Designing a minibinder against the thiolase subunit DitF

The surface that the binder covered ran along an exposed strand of the target, across the neighbouring sheet and into a patch of aromatic and proline side chains. The target was DitF, a putative small thiolase subunit from Halococcus.

Target sequence: MRGTTREEIFPLPEKGIDTAPFWEACNRHELVVQQCADCGALRHPPTPVCPDCRSYEVDWADVPGTGEIYTYTTTHYAASPAHEDHTPYNVSIVLLDGTEDIRLITQVVDIDPESVEIGMPVEVVWEDVNEDTTVPLFRPS

Starting binder, 70 residues: RSLRELAREALERAEELDEGGRVLRVPAPASPDAPDPDGPEMEMTHHYRNPEDAEDDLYEIFRYIYGHYF

In silico complex, binder last:
């Protein structure tokens, strides 16, 4: 697998009614974000109410699956049974292209975790965790 | 203590790196077999584009690490 396997040290996503369309798109290897059907504002993570105009009308917008590193952490060592053999690893926030401010939390793979940099261009790589769950990871592009 | 308070406290205690990142020491994720009150820690570096977002970004990263990712 492309670096640390996500399900070995991180919980699987909890799918709910507001998040299901996002995860269903991931199962098709498509990246979407919520869009208010009344004011058009993009948002992530999914919420039942638009934070800009308070509408309950929800739509979904396709996004290109590319972006750049906005924030990251690198965990260098962890003295716990769950994590000690999986360091170093990163957890990163990607600012998605095609949006003003949509930020997706993820991990960057196919790179030394200590080589992640602010502003680095990245592209989505789909990890099929199990039959029902695919998660968006990112790699340098 | 909440994950947001953990993020704020971690940043308050952080050691600044010369290149602008922060070194953090935070609790490793809990294990059912590790209830020790002096429990294990993680050492991590945190780099952010905008200092005004640093706490919120770290909070979201902690949600990912500690099992609250949506």
């Amino acid at each position: 697998m492309r670096g640390t396997t996500r399900e070995e040290i991180f919980p699987l996503p909890e799918k709910g009614i507001d998040t299901a369309p996002f995860w269903e798109a991931c199962n098709r290897h498509e990246l979407v974000v919520q869009q208010c059907a009344d004011c058009g504002a993009l948002r992530h993570p999914p919420t039942p109410v638009c934070p800009d105009c308070r509408s309950y009308e929800v739509d979904w917008a396709d996004v290109p699956g590319t972006g750049e590193i906005y924030t990251y952490t690198t965990t260098h060592y962890a003295a716990s049974p769950a994590h000690e053999d999986h360091t170093p690893y990163n957890v990163s926030i990607v600012l998605l292209d095609g949006t003003e401010d949509i930020r997706l939390i993820t991990q960057v793979v196919d790179i030394d975790p200590e080589s992640v940099e602010i502003g680095m261009p990245v592209e989505v790589v789909w990890e099929d965790v199990n039959e029902d769950t695919t998660v968006p990871l990112f790699r340098p592009s | 203590r909440s994950l947001r308070e953990l993020a704020r406290e971690a940043l308050e205690r952080a050691e600044e790196l010369d290149e602008g990142g922060r070194v953090l020491r935070v609790p490793a994720p809990a294990s059912p077999d590790a209830p020790d009150p002096d429990g294990p820690e993680m050492e991590m570096t945190h780099h952010y584009r905008n200092p005004e977002d640093a706490e919120d970004d770290l909070y979201e990263i902690f949600r990912y690490i500690y099992g609250h990712y949506f």

The binder's third strand paired with the target's backbone around Y72 to H76, while its second helix and tail covered the adjoining surface. All structures and binding changes here came from computation, and none was observed in an experiment.

1. The H46L variant was set against the starting design, and its predicted binding was superior. Position 46, in the binder's third strand, packed against target T73 as either histidine or leucine. Leucine may have suited the threonine's methyl group better, with no polar atoms to bury, though the contacts alone did not explain the gain. H46L was carried forward.

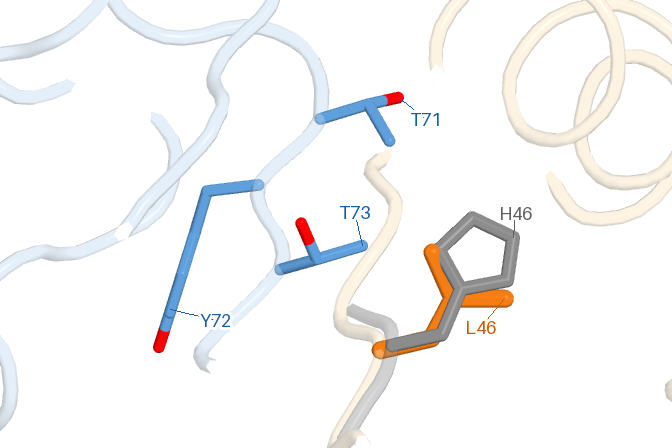
H46L beside target T71, Y72 and T73, with the old side chain gray, the new one orange and target residues blue. Only one of the repeated predictions is pictured each time, with dashes for its possible hydrogen bonds; only those that persist from model to model count as bonds in the text.

2. Predicted affinity after D53E stood level with that of the running best. In this binder loop, both acids formed a salt bridge with target R103 and hydrogen-bonded to target Y70. The site apparently accepted a carboxylate at either length. The change was set aside.

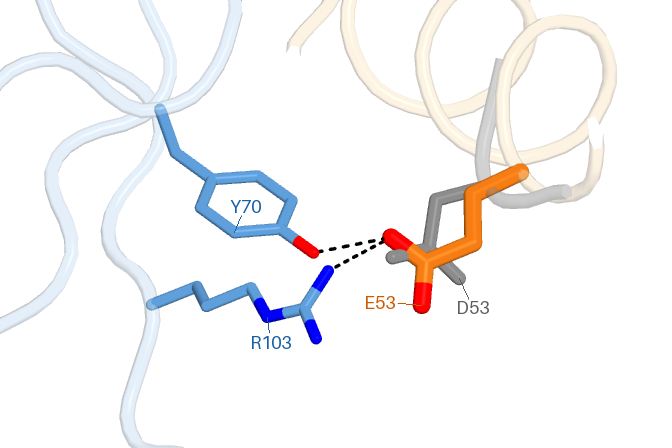
D53E with target Y70 and R103.

3. Relative to the running best, M44H+I65R+F70Q seemed, in the prediction, to disfavor complex formation. The binder's terminal F70 had nestled among target T19, F22, W23, H44, P45 and P46, and glutamine left much of that patch. In the binder's helix, R65 traded packing on target V91 for contacts with I9, F10 and Y89, while its strand residue 44 shifted from target T73 to T75. New hydrogen bonds perhaps failed to repay the lost nonpolar packing, but no single change could be blamed.

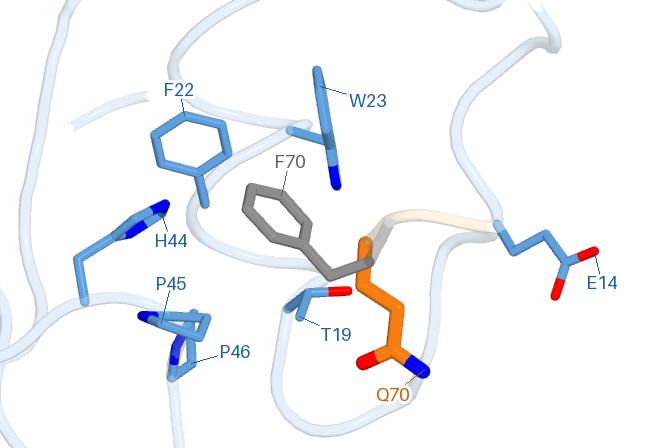
F70Q with target E14, T19, F22, W23, H44, P45 and P46.

4. Once T45E was made, the binder was expected to grip about as tightly as the running best. This strand position kept its backbone pairing with target T74, and glutamate added a hydrogen bond and packing with target H76. That bond was perhaps worth little in competition with water, and binder R49 also lost touch with target I118. The change was not kept.

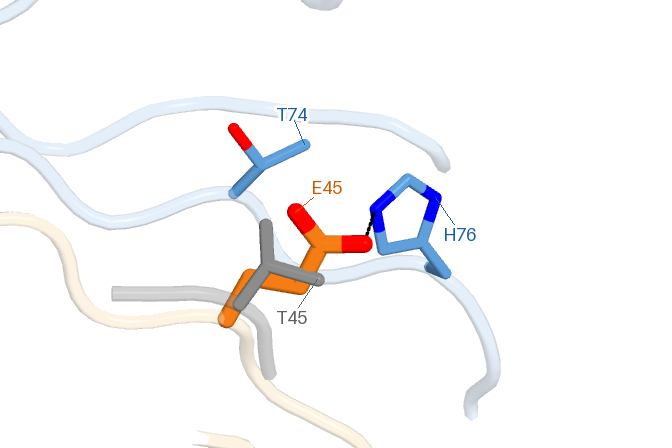
T45E with target T74 and H76.

5. N50W was likely a wash for predicted binding. Asparagine in this binder loop only grazed target Y70, and tryptophan did no more. The large ring apparently found nothing to settle into, and the running best stayed.

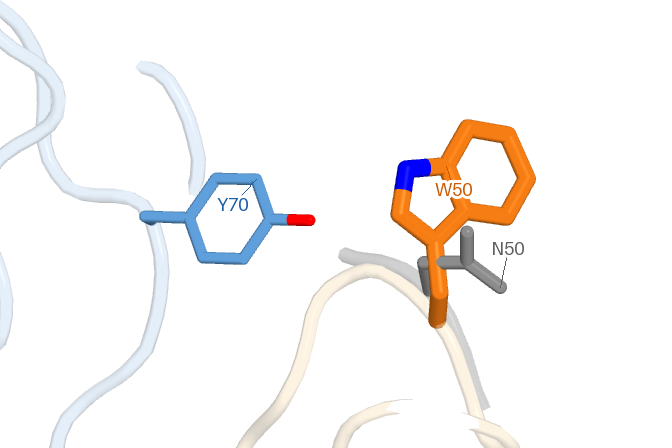
N50W near target Y70.

6. The P37E+M44F+T45E+L46F variant was compared with the running best, and its computed binding was inferior. On the binder's strand, F44 moved from target T73 to T75, F46 touched T71 as well as T73, and E45 again reached H76. Binder loop position 37 remained out of contact. Since T45E alone had been neutral, suspicion fell on the other changes: two rings may have crowded the strand, or losing proline may have loosened the loop.

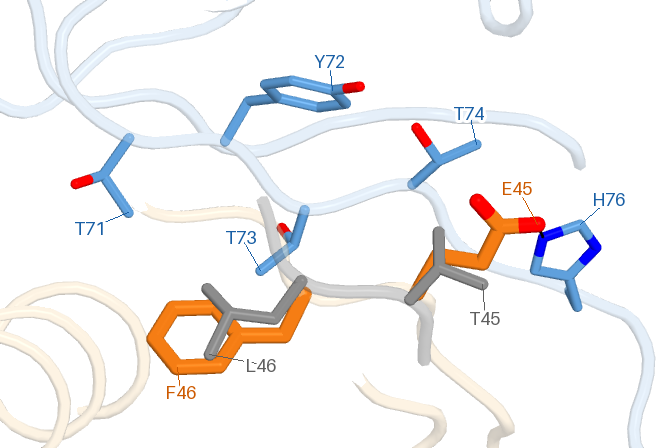
T45E and L46F with target T71 through T74 and H76.

7. Predicted affinity after M44Y+L46R+Y64N+F70L stood far below that of the running best. Binder Y44 still touched target T73, but R46 lost that packing. In the binder's helix, N64 kept target V91 and I105 while losing T106 and Q107, and its terminal L70 no longer reached target H44, P45 or P46. Packing thus thinned in the strand, helix and tail together, which could account for the large drop.

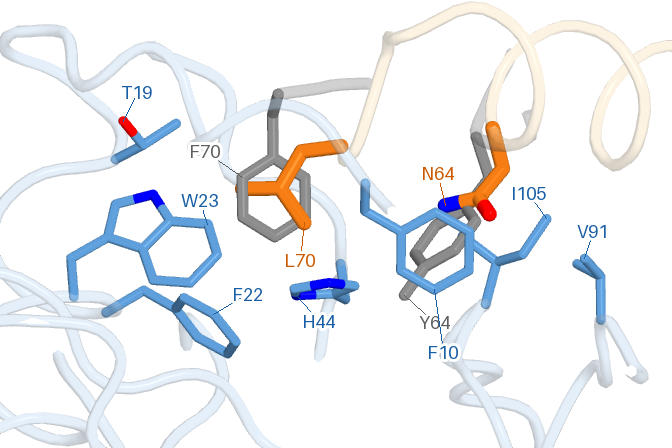
F70L and Y64N with target F10, T19, F22, W23, H44, V91 and I105.

8. Relative to the running best, L46Q+H47M+Y69V appeared to disfavor the modelled complex. Binder M47 preserved the histidine's backbone pairing with target Y72 and its packing on Y72 and I118, and binder Q46 still touched target T73. The clearest loss was in the binder's tail, where Y69 had rested on target P13 and W23 and valine reached neither. That was a plausible cause, although putting a polar group back at 46 may also have cost something.

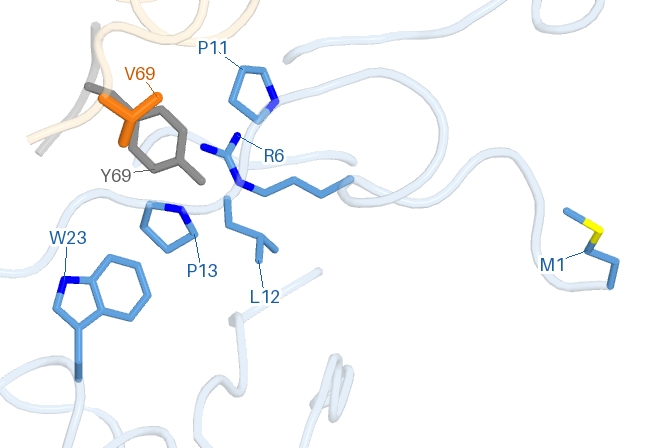
Y69V with target M1, R6, P11, L12, P13 and W23.

9. With A10L+M44F+T45E+G67N, the binder was predicted to grip far more loosely than the running best. Binder F44 again shifted to target T75, and E45 now lay near the like charge of target E114. Neither L10, in the binder's first helix, nor N67, in its tail, made steady contact, yet binder Y69 lost target W23. Replacing a flexible glycine may have redirected the tail, or leucine may have disturbed the fold, but the contacts could not settle this.

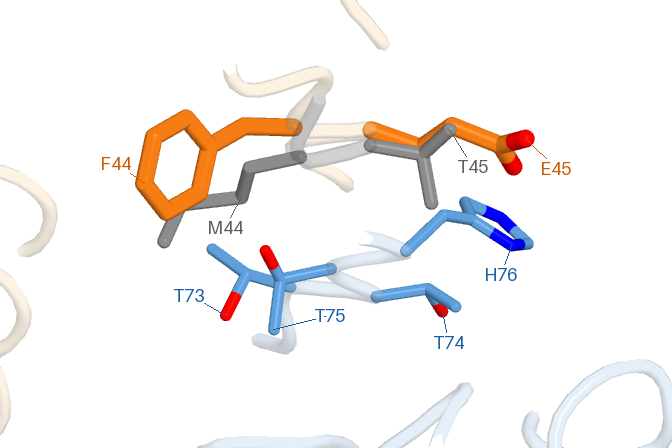
T45E and M44F with target T73 through H76.

10. P29D+D53Y+I61L+Y64E was likely a setback for predicted binding. Binder Y53 gave up both the salt bridge to target R103 and the hydrogen bond to target Y70. In the binder's helix, L61 left target T73 but kept V91 and I93, and E64 gained a salt bridge to target R6 while losing T106 and Q107. Binder loop residue D29 only brushed target S80. The new charge pair apparently did not offset the combined losses.

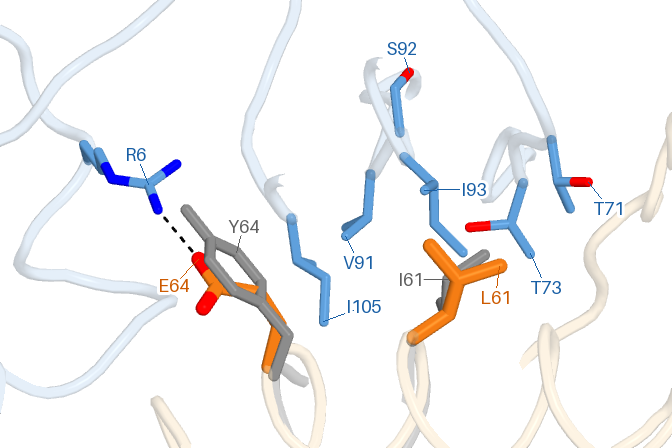
Y64E and I61L with target R6, T71, T73, V91, S92, I93 and I105.

11. The F70H variant was set against the running best, and its predicted binding was indistinguishable. The binder's terminal histidine kept target T19 but left F22, W23, H44, P45 and P46, instead packing on target E14 and hydrogen-bonding to its backbone. The polar contact may have compensated, or the aromatic patch mattered less than it looked. Leaving that patch was therefore not enough, by itself, to explain the earlier losses. F70 stayed.

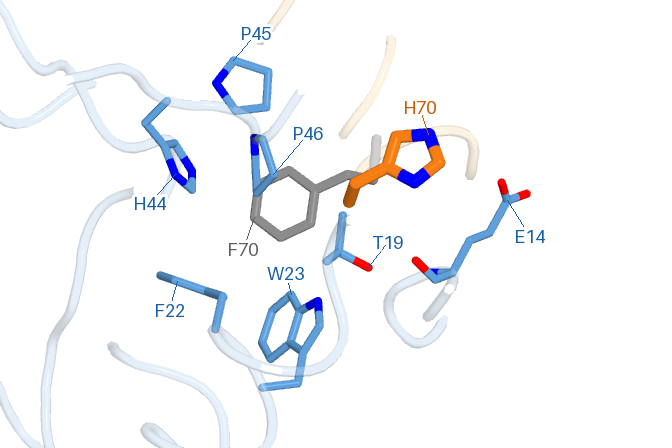
F70H with target E14, T19, F22, W23, H44, P45 and P46.

12. Predicted affinity after E41W+T45E+Y48L+D53E stood above that of the running best. On the binder's strand, W41 only skimmed target Y77 to A79, L48 loosened the tyrosine's contact with target T71, and E45 kept its pairing with T74. Binder E53 held target Y70 and R103 as before. T45E and D53E had each been neutral alone, which pointed toward W41, L48 or the combination, but the contacts offered no clear reason. All four were carried forward.

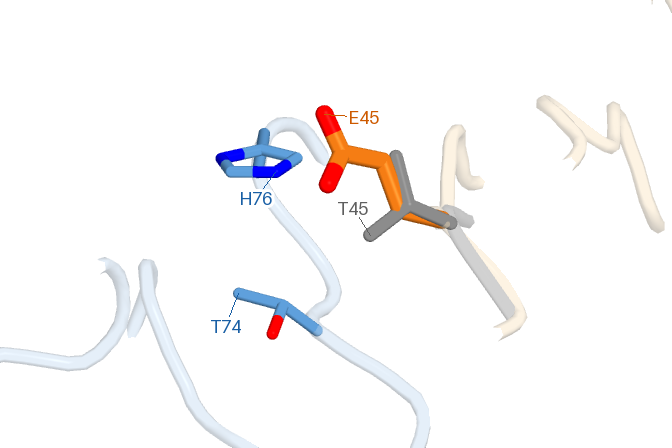
T45E with target T74 and H76.

13. Relative to the running best, N50D seemed to leave predicted complex formation unaffected. Aspartate, like asparagine and tryptophan, made only glancing contact with target Y70. This binder loop position appeared too peripheral for size or charge to matter, and N50 stayed.

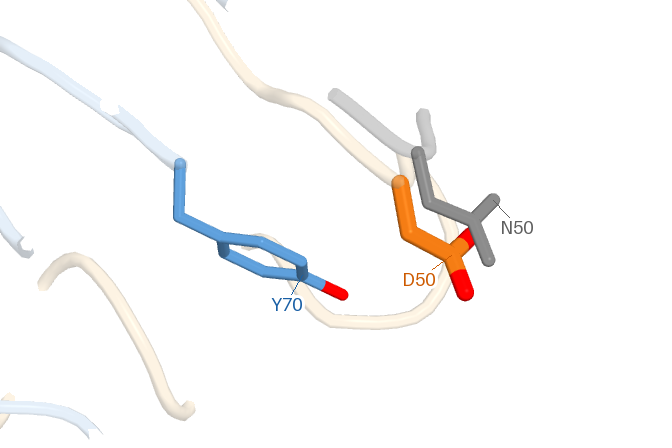
N50D near target Y70.

14. Once Y64L was made, the modelled binder gripped about as tightly as the running best. In the binder's helix, leucine kept target F10, V91 and I105 but lost T106, Q107 and the hydrogen bond to R6. Nonpolar cover of that central patch therefore seemed to matter more than the tyrosine's longer reach. Asparagine and glutamate, tried only in company, would have supplied such cover poorly. Y64 was retained.

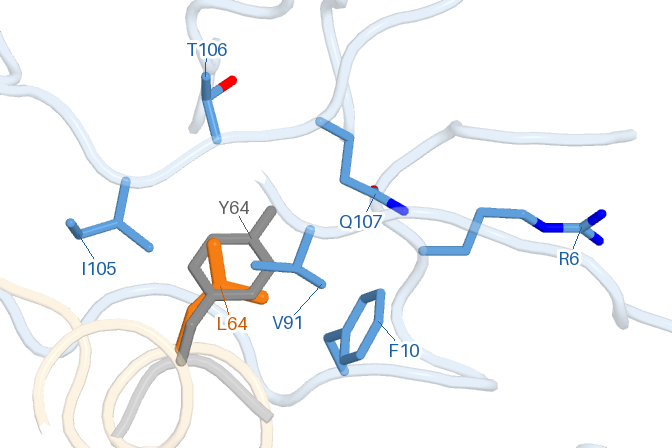
Y64L with target R6, F10, V91, I105, T106 and Q107.

15. E19P+G21R+E60A was likely an improvement in predicted binding. Binder positions 19, in a loop, and 21, in the second strand, had no steady target contact before or after. Position 60, in the binder's second helix, still packed on target I105, so alanine may have helped by removing a charge beside a nonpolar side chain. Binder H68 also gained contacts with target P11 and E14, and binder H47 a hydrogen bond to target Y72. The credit could not be divided, and all three changes were carried forward.

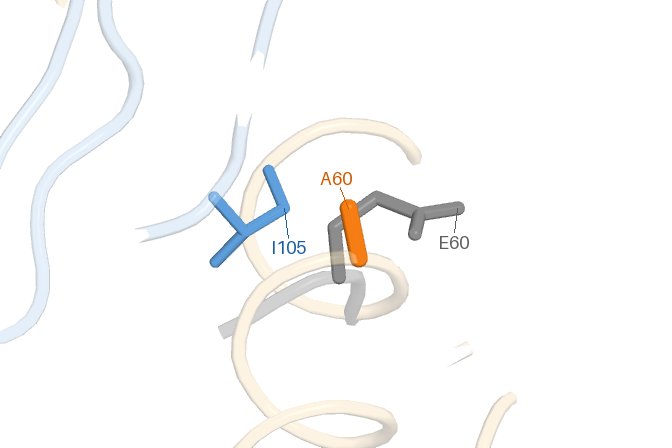
E60A with target I105.

16. The E43H+L46R+Y64N variant was set against the running best, and its predicted binding was far inferior. No reliable arrangement of the complex emerged, so new contacts could not be read. Previously, binder E43 had paired with the backbone of target H76, L46 had covered target T73, and Y64 had covered the patch around target V91. L46R and Y64N had already appeared together in a large loss, suggesting that polar groups at both sites were poorly tolerated.

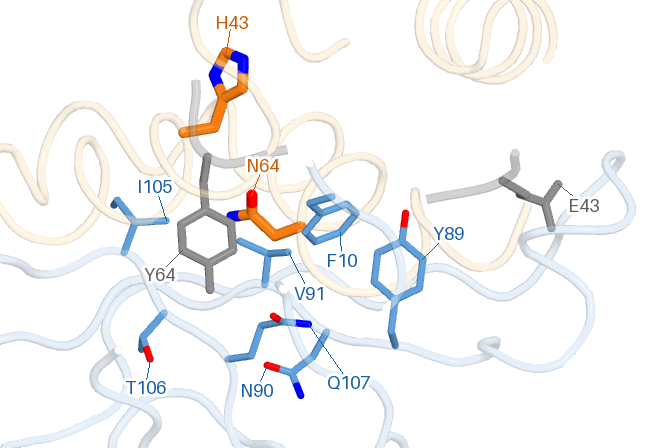
Y64N and E43H, laid onto the earlier design's pose, with target F10, Y89, N90, V91, I105, T106 and Q107.

The best design overall came from variant 15 and carried E19P+G21R+E41W+T45E+H46L+Y48L+D53E+E60A. Its modelled interface was confident, and its predicted binding was far better than at the start.

Final binder: RSLRELAREALERAEELDPGRRVLRVPAPASPDAPDPDGPWMEMELHLRNPEEAEDDLYAIFRYIYGHYF

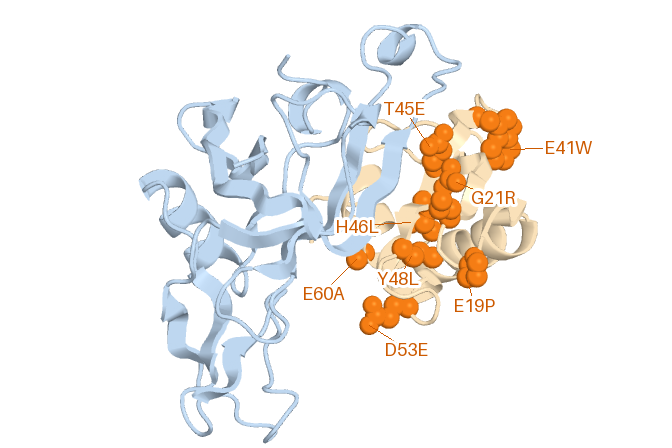
The final complex, with the target pale blue, the binder pale orange and side chains differing from the start as orange spheres.

The predictions favored a binder whose backbone at 43, 45, 47 and 49 paired with target H76, T74, Y72 and Y70, with leucine at 46 over target T73. Binder R49 met target E68, either acid at 53 met target R103, and binder D57 bonded to target T71, though 49 and 57 were never varied. On the helix, the favored design placed alanine at 60 and nonpolar side chains at 61, 64 and 65 over target F10, V91, I93 and I105, with tyrosine or leucine serving at 64. It kept binder Y69 on target P13 and W23, and either phenylalanine or histidine served at 70.

The changes to avoid were less certain, because every predicted loss involved several at once. The strongest warning was against arginine at binder 46 together with asparagine at 64. Variants that replaced binder M44 or G67, shortened Y69 or removed the acid at 53 also fared worse in the predictions.